# An Antibody Fv at the Surface and Tail of SUMO3

Small ubiquitin-related modifier 3 (SUMO3) presents two kinds of chemistry at one site. Its folded body offers a strand edge beside a helix bearing charges of both signs, while its C-terminal tail offers exposed backbone and a final aromatic ring. An antibody spanning both must accommodate that ring and replace the water it strips from the polar groups.

Target sequence: MSEEKPKEGVKTENDHINLKVAGQDGSVVQFKIKRHTPLSKLMKAYCERQGLSMRQIRFRFDGQPINETDTPAQLEMEDEDTIDVFQQQTGGVPESSLAGHSF

Starting Fv: VH: QVQLVQSGAEVKKPGASVKVSCKGSGYNIEDYIMHWVRQAPGQRLEWIGEIFAKYNTLKYNQKFKGRVTLTVDISASTAYMELSSLRSEDTAVYYCAREDLKKNDQIWGQGTLVTVSS VL: DVVMTQSPLSLPVTPGEPASISCRSSQSLLNSNGNTKLNWYLQKPGQSPQLLIYGVSNRVSGVPDRFSGSGSGTDFTLKISRVEAEDVGVYYCMQSTHSPPTFGQGTKVEIK

Computed backbone of the complex, before any changes:
């Protein structure tokens, strides 16, 4: 049986956390996401924002791979936690998804 | 036609905050990245940060160390940049710029002069 | 931050003559994906910046073909094959391969 959390007035941030995604280019992208939303939504948004393919990169939290069905709640993420992005090493033909990000 | 129209010039004292608005028309503001860039008199352009309302994402230039806040009011079709703890070095023209990732083009606002003086 | 260095800083030209602007970066702009995010902007007097060239050499739609960009690694060039009066203003290179994006000092092109 799940237990309700106590309500202390209006806490508009109860279902959401802010996560940081640190890229190898030195960028930090901040996401606001509900604790029970699959992290695949964050990963897809990151790839679209950065002009990357999901097959070109891996997402890790505390050094562990993040699966697409994982949620912030399941991984016990806290506000301002950081997800690290790593280039997947491929020796084959480069697949560039140059989505035209010019800034 | 796509346009970005910014709020008028501001004069502020050191330590104050300023909030510059950027109203977009002719497109859905949430579907495109909005960048903010400044240019101090006679100086090079400097990128401040970006917001993508569709995905609720933000990037900030670390130089501003939490002094800048970017927001979008989708219903008003308006992006905002707030810069706090103003210093004389923050005197600049502030621009908003929309990036179109598919067409590789940009639309710029007309700029907003912010003057910080004692 | 990646430092972008332009030369010359001032470039007086005769109409109809070519112009060339150099831009150098303090780090290679070739990322691990094989992309180079190097842009050129023109700021005409009293106007906002406008993007001319993205990704080293790609012209934005509507930019005349007298503008061309080239280079790789840390060395990049913008060329104007025949300068026209409407080309006056300050030209900036900008890199976004590395965060944050950074601009050069600018090159002021003017008619002599």
């Amino acid at each position: 049986m799940s237990e309700e959390k106590p309500k202390e007035g209006v806490k508009t941030e109860n279902d959401h956390i802010n996560l940081k995604v640190a890229g190898q280019d030195g960028s930090v992208v901040q996401f606001k996401i509900k604790r029970h939303t699959p992290l695949s939504k964050l990963m897809k948004a990151y790839c679209e924002r950065q002009g990357l393919s999901m097959r070109q990169i891996r997402f890790r939290f505390d050094g562990q791979p993040i699966n697409e069905t994982d949620t912030p709640a399941q991984l016990e993420m806290e506000d301002e936690d950081t997800i690290d992005v790593f280039q997947q090493q491929t020796g084959g033909v480069p697949e560039s998804s140059l989505a035209g990000h010019s800034f | 036609q796509v346009q970005l129209v910014q709020s008028g010039a501001e004069v502020k004292k050191p330590g104050a905050s300023v909030k510059v608005s950027c109203k977009g028309s002719g497109y859905n503001i949430e579907d495109y990245i909005m960048h903010w860039v400044r240019q101090a008199p006679g100086q090079r352009l400097e990128w401040i940060g970006e917001i993508f309302a569709k995905y609720n994402t933000l990037k900030y230039n670390q130089k501003f160390k939490g002094r800048v806040t970017l927001t979008v009011d989708i219903s008003a079709s308006t992006a905002y940049m707030e810069l706090s703890s103003l210093r004389s070095e923050d005197t600049a023209v502030y621009y908003c710029a929309r990036e179109d990732l598919k067409k590789n083009d940009q639309i710029w606002g007309q700029g907003t002069l912010v003057t910080v003086s004692s | 931050d990646v430092v972008m260095t332009q030369s010359p800083l001032s470039l007086p030209v005769t109409p109809g003559e070519p112009a060339s602007i150099s831009c150098r970066s303090s780090q290679s702009l070739l990322n691990s994906n094989g992309n180079t995010k190097l842009n050129w902007y023109l700021q005409k007097p009293g106007q906002s910046p406008q993007l001319l060239i993205y990704g080293v050499s790609n012209r934005v739609s509507g930019v005349p073909d007298r503008f061309s960009g080239s280079g790789s690694g840390t060395d990049f060039t913008l060329k104007i094959s025949r300068v026209e009066a409407e080309d006056v203003g300050v030209y900036y290179c900008m890199q976004s391969t590395h965060s944050p994006p950074t601009f050069g000092q600018g090159t002021k092109v003017e008619i002599k």

Residues are numbered sequentially along each chain, not by an antibody scheme. All structures, and whether each mutation helps or harms binding, are computed predictions that no measurement has confirmed.

In the starting model, the target's terminal Phe103 lies between the two variable domains. The second heavy-chain binding loop, CDR-H2, pairs with the backbone of target Gln30 and reaches the helix, where heavy-chain Glu50 forms a salt bridge with target Arg49. Each mutant is compared with the parent sequence, meaning the best design up to that point, and its mutations are carried forward only if it scores higher.

## The backbone of the tail

The first mutant has arginine in place of light-chain Ser96 and alanine in place of light-chain Thr97, and it scores far below the parent sequence. Within CDR-L3, Ser96 lies against target Phe103 and hydrogen-bonds to its backbone, whereas Thr97 only grazes target Asp25. The mutant cannot be placed reliably on the target. A long arginine may crowd the end of the tail, but the effects of the two mutations cannot be separated.

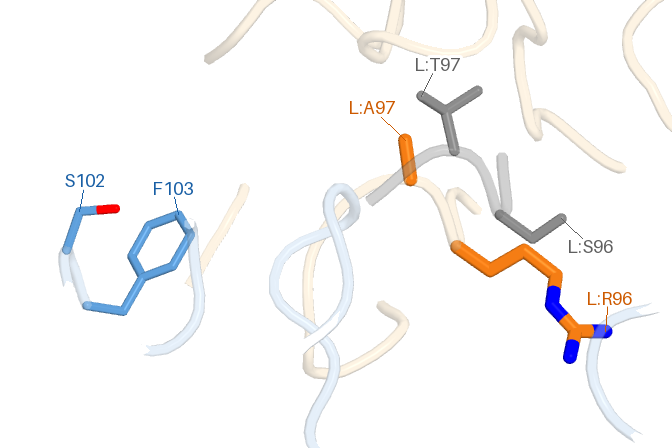
Arginine in place of light-chain Ser96 and alanine in place of light-chain Thr97 are shown with target Ser102 and Phe103, with old side chains gray, new ones orange and target residues blue. Each close-up shows one of several predicted models, with close polar atoms joined by dashes; only those that persist from model to model count as bonds in the text.

Alanine in place of heavy-chain Glu99 is computed to be unfavorable. This CDR-H3 glutamate hydrogen-bonds to the backbone of target Ser102 and Phe103 and to the serine side chain, and it also rests against Phe103. No dependable complex emerges for the mutant. A methyl group cannot accept hydrogen bonds, so the tail probably loses an anchor.

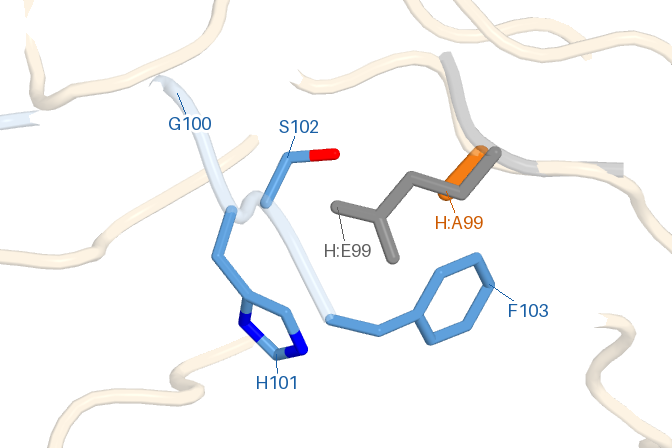
Alanine in place of heavy-chain Glu99 is overlaid on the parent pose beside target Gly100 through Phe103.

## The helix and its neighboring strand

With lysine in place of heavy-chain Tyr55 and phenylalanine in place of light-chain His98, the Fv is a poorer predicted binder. Tyr55, in CDR-H2, covers target Ala45 and Glu48 and hydrogen-bonds to the latter, while His98, in CDR-L3, scarcely reaches target Asp25. The mutant's binding geometry is uncertain. Lysine could in principle pair with Glu48, but it lacks a flat face to lay on the helix. That loss is a possible cause, though this pair does not isolate it.

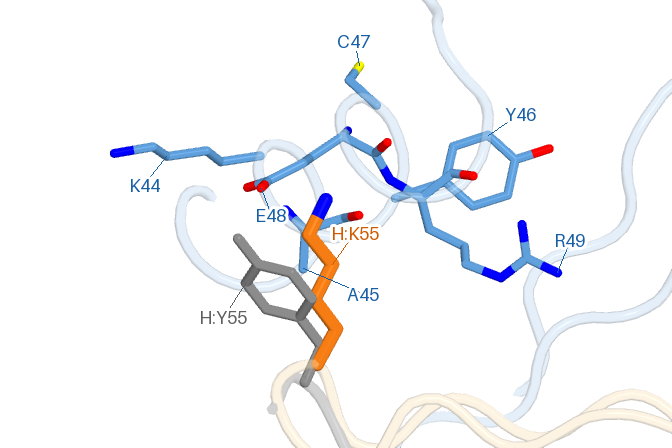
Lysine in place of heavy-chain Tyr55 is overlaid on the parent pose near target Ala45, Glu48 and Arg49.

A mutant with alanine in place of heavy-chain Thr57 and proline in place of light-chain Asn33 scores above the parent sequence and succeeds it. In CDR-H2, threonine touches target Val29 and Phe31, and alanine keeps only the Phe31 contact. In CDR-L1, proline gives up the asparagine's hydrogen bond to target Gln87 and finds no lasting partner. Heavy-chain Glu99 also loses its bond to the side chain of target Ser102. These losses do not explain the gain. Proline may stiffen its loop, or alanine may sit more easily against the strand, but neither can be credited alone.

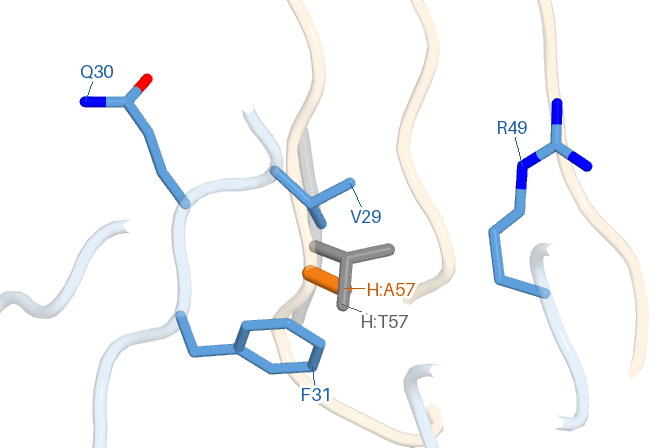
Alanine in place of heavy-chain Thr57 is shown with target Val29, Gln30, Phe31 and Arg49.

Glutamate in place of heavy-chain Ile33 is computed to be strongly unfavorable. The CDR-H1 isoleucine lies against target Arg49, and the mutant yields no trustworthy bound model. An acid beside an arginine looks attractive, but Arg49 already has a partner in heavy-chain Glu50. The mutation plausibly removes nonpolar support while crowding negative charges together.

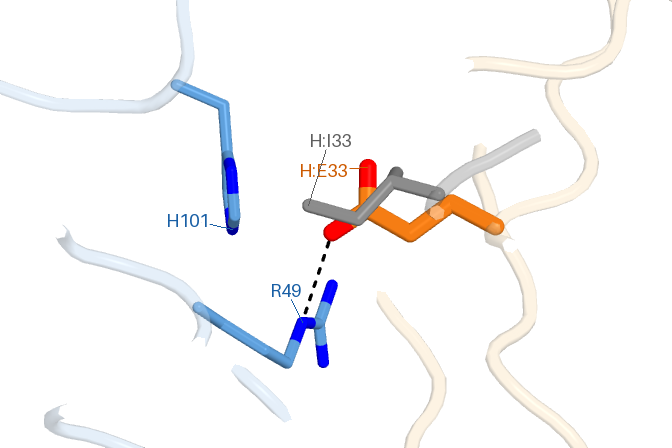
Glutamate in place of heavy-chain Ile33 is shown with target Arg49 and His101.

## Target loops along the rim

Leucine in place of light-chain His98 gives a better predicted binder, which becomes the parent sequence. Like histidine, leucine only brushes target Asp25. The new contact appears elsewhere, between light-chain Asn35 and Ser96 of the target's tail. The local contacts leave the improvement unexplained, and an indirect effect on loop shape is possible.

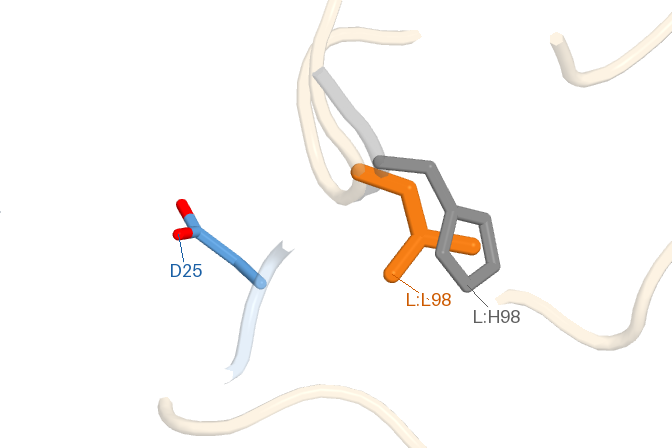
Leucine in place of light-chain His98 is shown beside target Asp25.

Leucine in place of heavy-chain Asn104, together with valine in place of light-chain Asn35, scores about level with the parent sequence, and neither is kept. In CDR-H3, Asn104 contacts target Gly100 and hydrogen-bonds to its backbone. Leucine instead lies against target Gly100 and His101 and bonds to Ser102 through its own backbone. In CDR-L1, valine loses the asparagine's contact with target Ser96 and its bond to the backbone of target Ala99. Heavy-chain Gln106 trades a hydrogen bond to target Ser102 for packing, and light-chain Pro33 meets target Gln87. Added packing may roughly offset the lost polar interactions.

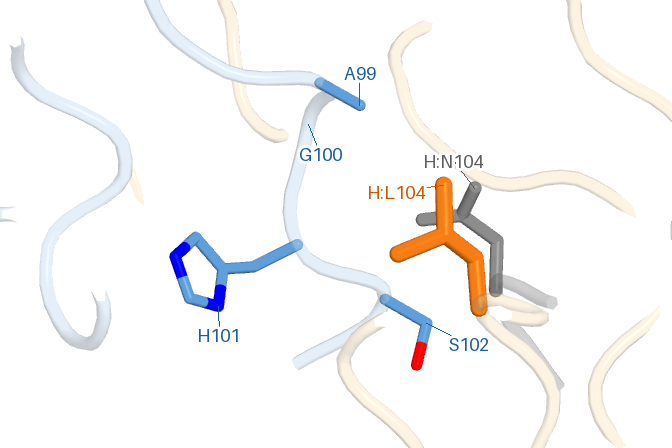
Leucine in place of heavy-chain Asn104 is shown with target Ala99 through Ser102.

## CDR-H2 against the folded body

Tyrosine in place of heavy-chain Leu58 scores below the parent sequence. Both residues pair backbone to backbone with target Gln30, and tyrosine adds packing against Gln30 and a hydrogen bond to target Asn18. Across the interface, however, light-chain Asn35 leaves target Ser96 and light-chain Ser99 leaves target Gly26. The larger ring may shift the whole Fv, making local contacts at the expense of distant ones.

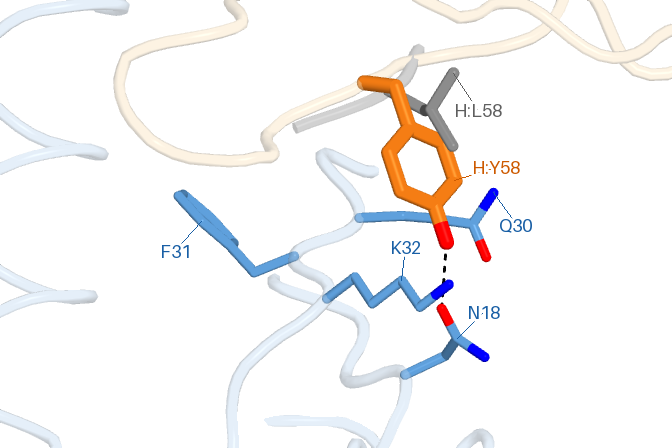
Tyrosine in place of heavy-chain Leu58 is shown with target Asn18 and Gln30 through Lys32.

Tryptophan in place of heavy-chain Phe52 is computed to be favorable and joins the parent sequence. The phenylalanine touches target Arg49 in the starting model but has no persistent contact in the immediate parent. Tryptophan lies against both Glu48 and Arg49 of the target helix. Its broad indole suits the aliphatic stems of charged residues and the flat guanidinium group of arginine. This coverage apparently outweighs the loss of the hydrogen bond from heavy-chain Tyr55 to target Glu48.

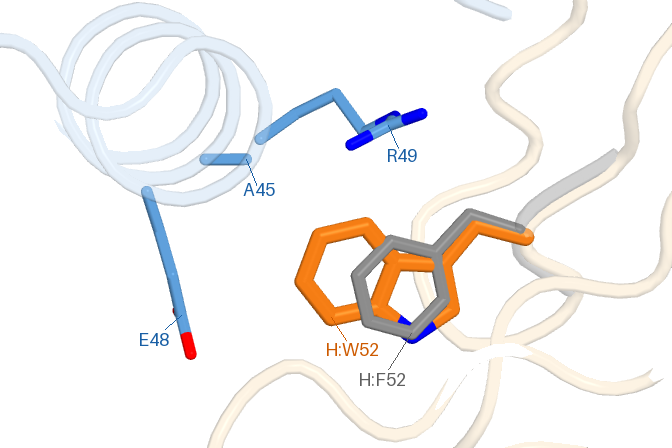
Tryptophan in place of heavy-chain Phe52 is shown with target Ala45, Glu48 and Arg49.

## The third loop of each chain

Phenylalanine in place of light-chain Leu98 is computed to be roughly neutral, so leucine stays. In these models, either side chain rests on target Asp25, and the ring finds no additional partner. This tolerance suggests that heavy-chain Lys55 is the more harmful member of the earlier pair containing this phenylalanine, although the parent sequences differ.

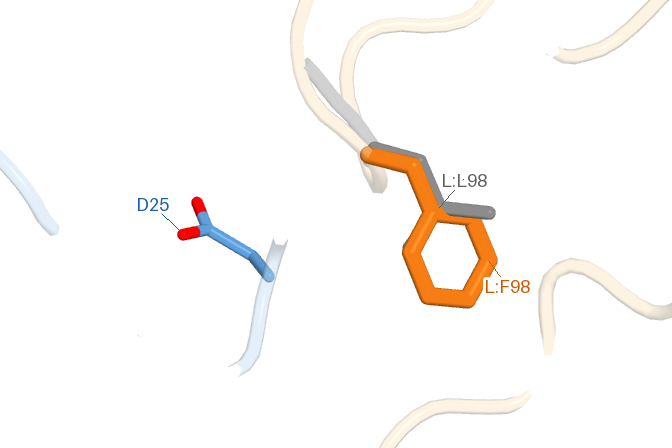
Phenylalanine in place of light-chain Leu98 is shown beside target Asp25.

Threonine in place of heavy-chain Gln106 makes a poorer predicted binder. Glutamine hydrogen-bonds to the backbone and side chain of target Ser102 and lies against Ser102 and Phe103, whereas threonine only skims target His101 and Phe103. On the light chain, Lys37 gains contact with target Ser102, and Asn39 and Tyr41 bond to the backbone of target Phe103. On the heavy chain, Glu50 and Leu101 lose packing against target Arg49 and His101, respectively, and Asn104 loses its bond to target Gly100. Threonine seems too short to hold the tail on the heavy-chain side.

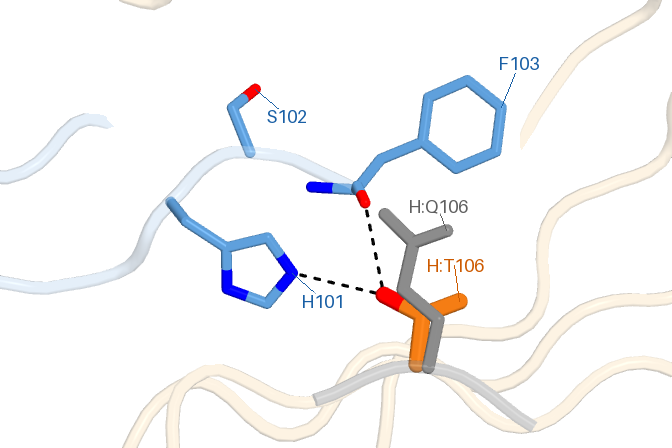
Threonine in place of heavy-chain Gln106 is shown with target His101, Ser102 and Phe103.

The mutant with methionine in place of light-chain Ser96 scores below the parent sequence. Serine hydrogen-bonds to the backbone of target Phe103, while methionine has no side-chain donor and makes no stable contact. Heavy-chain Leu101 also parts from target His101, and heavy-chain Asn104 loses its bond to target Gly100. Removing a polar anchor at the tip may loosen the tail further along.

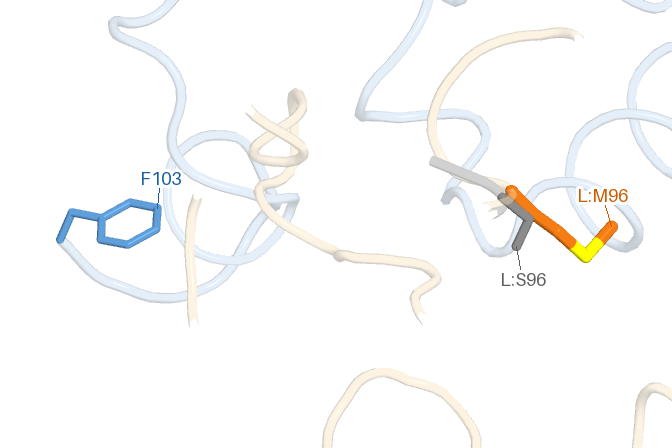
Methionine in place of light-chain Ser96 is shown beside target Phe103.

## The strand edge and helix face

Tryptophan in place of heavy-chain Asn56 leaves predicted binding about unchanged and is not retained. Either CDR-H2 residue touches target Lys32 and shares a backbone hydrogen bond with it, though light-chain Tyr54 loses contact with target Gly100 in the mutant. A bond between main chains needs no particular side chain, which probably explains the tolerance of so large a change.

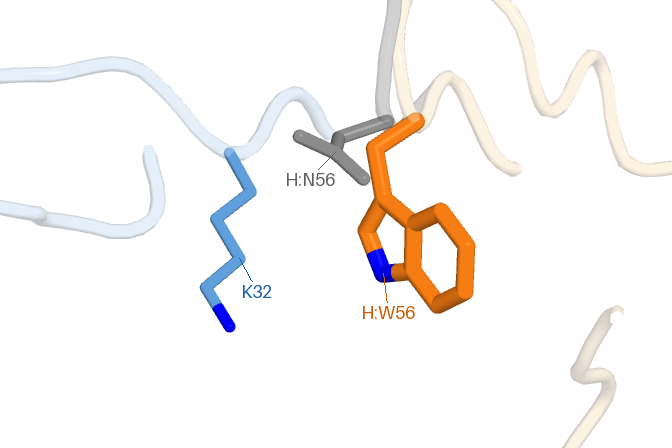
Tryptophan in place of heavy-chain Asn56 is shown beside target Lys32.

With leucine in place of heavy-chain Trp52, the Fv is a much poorer predicted binder. Where the indole covers target Glu48 and Arg49, leucine hardly reaches Arg49. Heavy-chain Glu99 loses the salt bridge it makes with that arginine in the parent, and heavy-chain Asn104 and Gln106 lose their bonds to the backbone of target Gly100 and Ser102. Tryptophan thus scores above both phenylalanine and leucine, suggesting that a broad aromatic face steadies the helix contact and, indirectly, the tail.

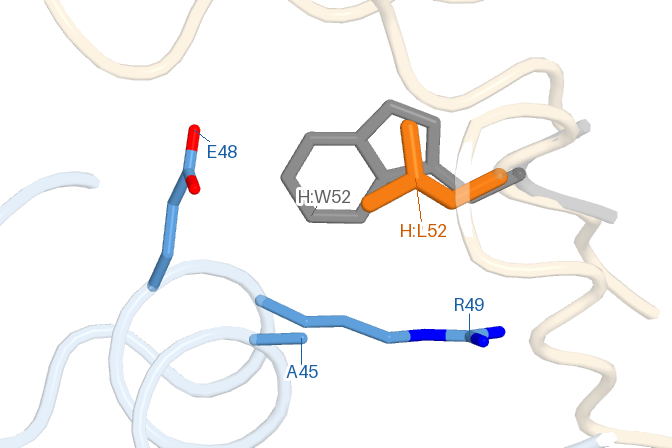
Leucine in place of heavy-chain Trp52 is shown with target Ala45, Glu48 and Arg49.

## The pocket around the terminal residue

Tyrosine in place of heavy-chain Glu99 is computed to be highly unfavorable. In the parent sequence, glutamate links both parts of the target site, pairing with Arg49, bonding to the backbone of Ser102 and Phe103, and touching Phe103. The mutant has no reliable bound arrangement. Since small alanine and bulky tyrosine both score below glutamate, the carboxylate and its reach are probably what matter.

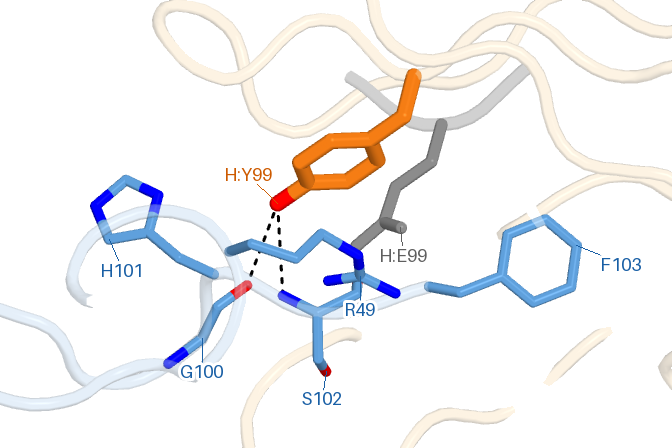
Tyrosine in place of heavy-chain Glu99 is shown with target Arg49 and Gly100 through Phe103.

Asparagine in place of light-chain Ser96 scores about the same as the parent sequence, which keeps serine. The amide preserves the hydrogen bond to the backbone of target Phe103 and adds packing against that residue. Set beside methionine and the arginine-containing pair, this suggests that a compact hydrogen-bonding side chain suits the position.

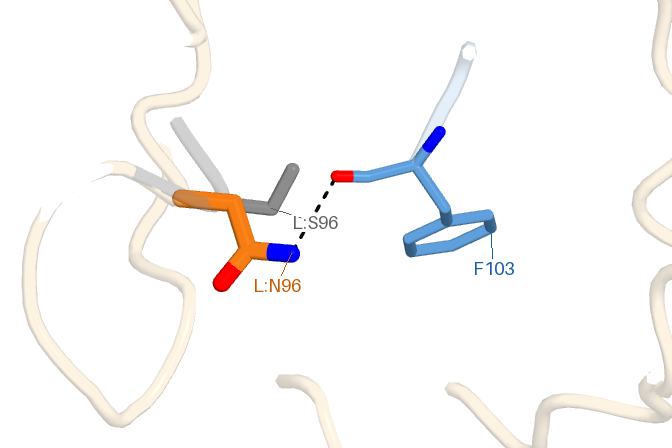
Asparagine in place of light-chain Ser96 is shown beside target Phe103.

## The interface as a whole

The best design has tryptophan in place of heavy-chain Phe52, alanine in place of heavy-chain Thr57, proline in place of light-chain Asn33 and leucine in place of light-chain His98. It scores far above the starting Fv, and its interface is modelled with confidence.

Final Fv: VH: QVQLVQSGAEVKKPGASVKVSCKGSGYNIEDYIMHWVRQAPGQRLEWIGEIWAKYNALKYNQKFKGRVTLTVDISASTAYMELSSLRSEDTAVYYCAREDLKKNDQIWGQGTLVTVSS VL: DVVMTQSPLSLPVTPGEPASISCRSSQSLLNSPGNTKLNWYLQKPGQSPQLLIYGVSNRVSGVPDRFSGSGSGTDFTLKISRVEAEDVGVYYCMQSTLSPPTFGQGTKVEIK

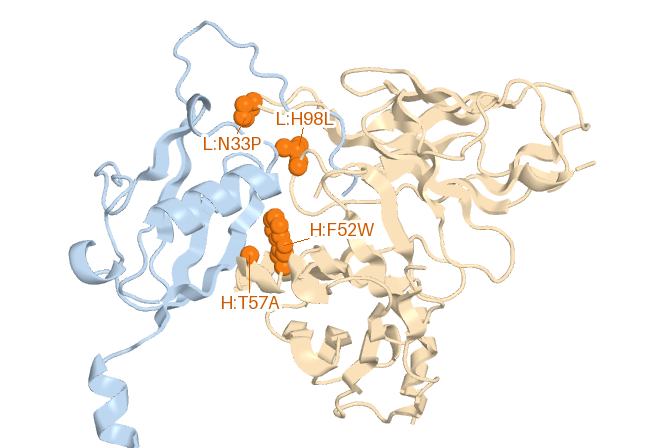
The final complex is shown with the target pale blue, the Fv pale orange and the side chains that differ from the start as orange spheres.

The predictions favor a binder that holds target Arg49 and the tail together. Around the arginine, they favor a broad indole at heavy-chain position 52 and nonpolar support from heavy-chain Ile33, with heavy-chain Glu50 and Glu99 supplying the countercharge. Along the tail, they favor polar groups of suitable reach: the carboxylate of heavy-chain Glu99, the long amide of heavy-chain Gln106, and serine or asparagine at light-chain position 96. Heavy-chain His35, Trp47 and Trp108 and light-chain Met94 surround target Phe103 in the model, although no mutant tests them.

The edges allow more variety. Light-chain position 98 takes leucine or phenylalanine, heavy-chain position 56 takes asparagine or tryptophan, and heavy-chain Ala57 and light-chain Pro33 are supported only as a pair. The predictions disfavor an extra acid at heavy-chain position 33, a smaller side chain at heavy-chain position 52, tyrosine at heavy-chain position 58, and replacements that strip the tail of its hydrogen bonds to heavy-chain Glu99, heavy-chain Gln106 or light-chain Ser96.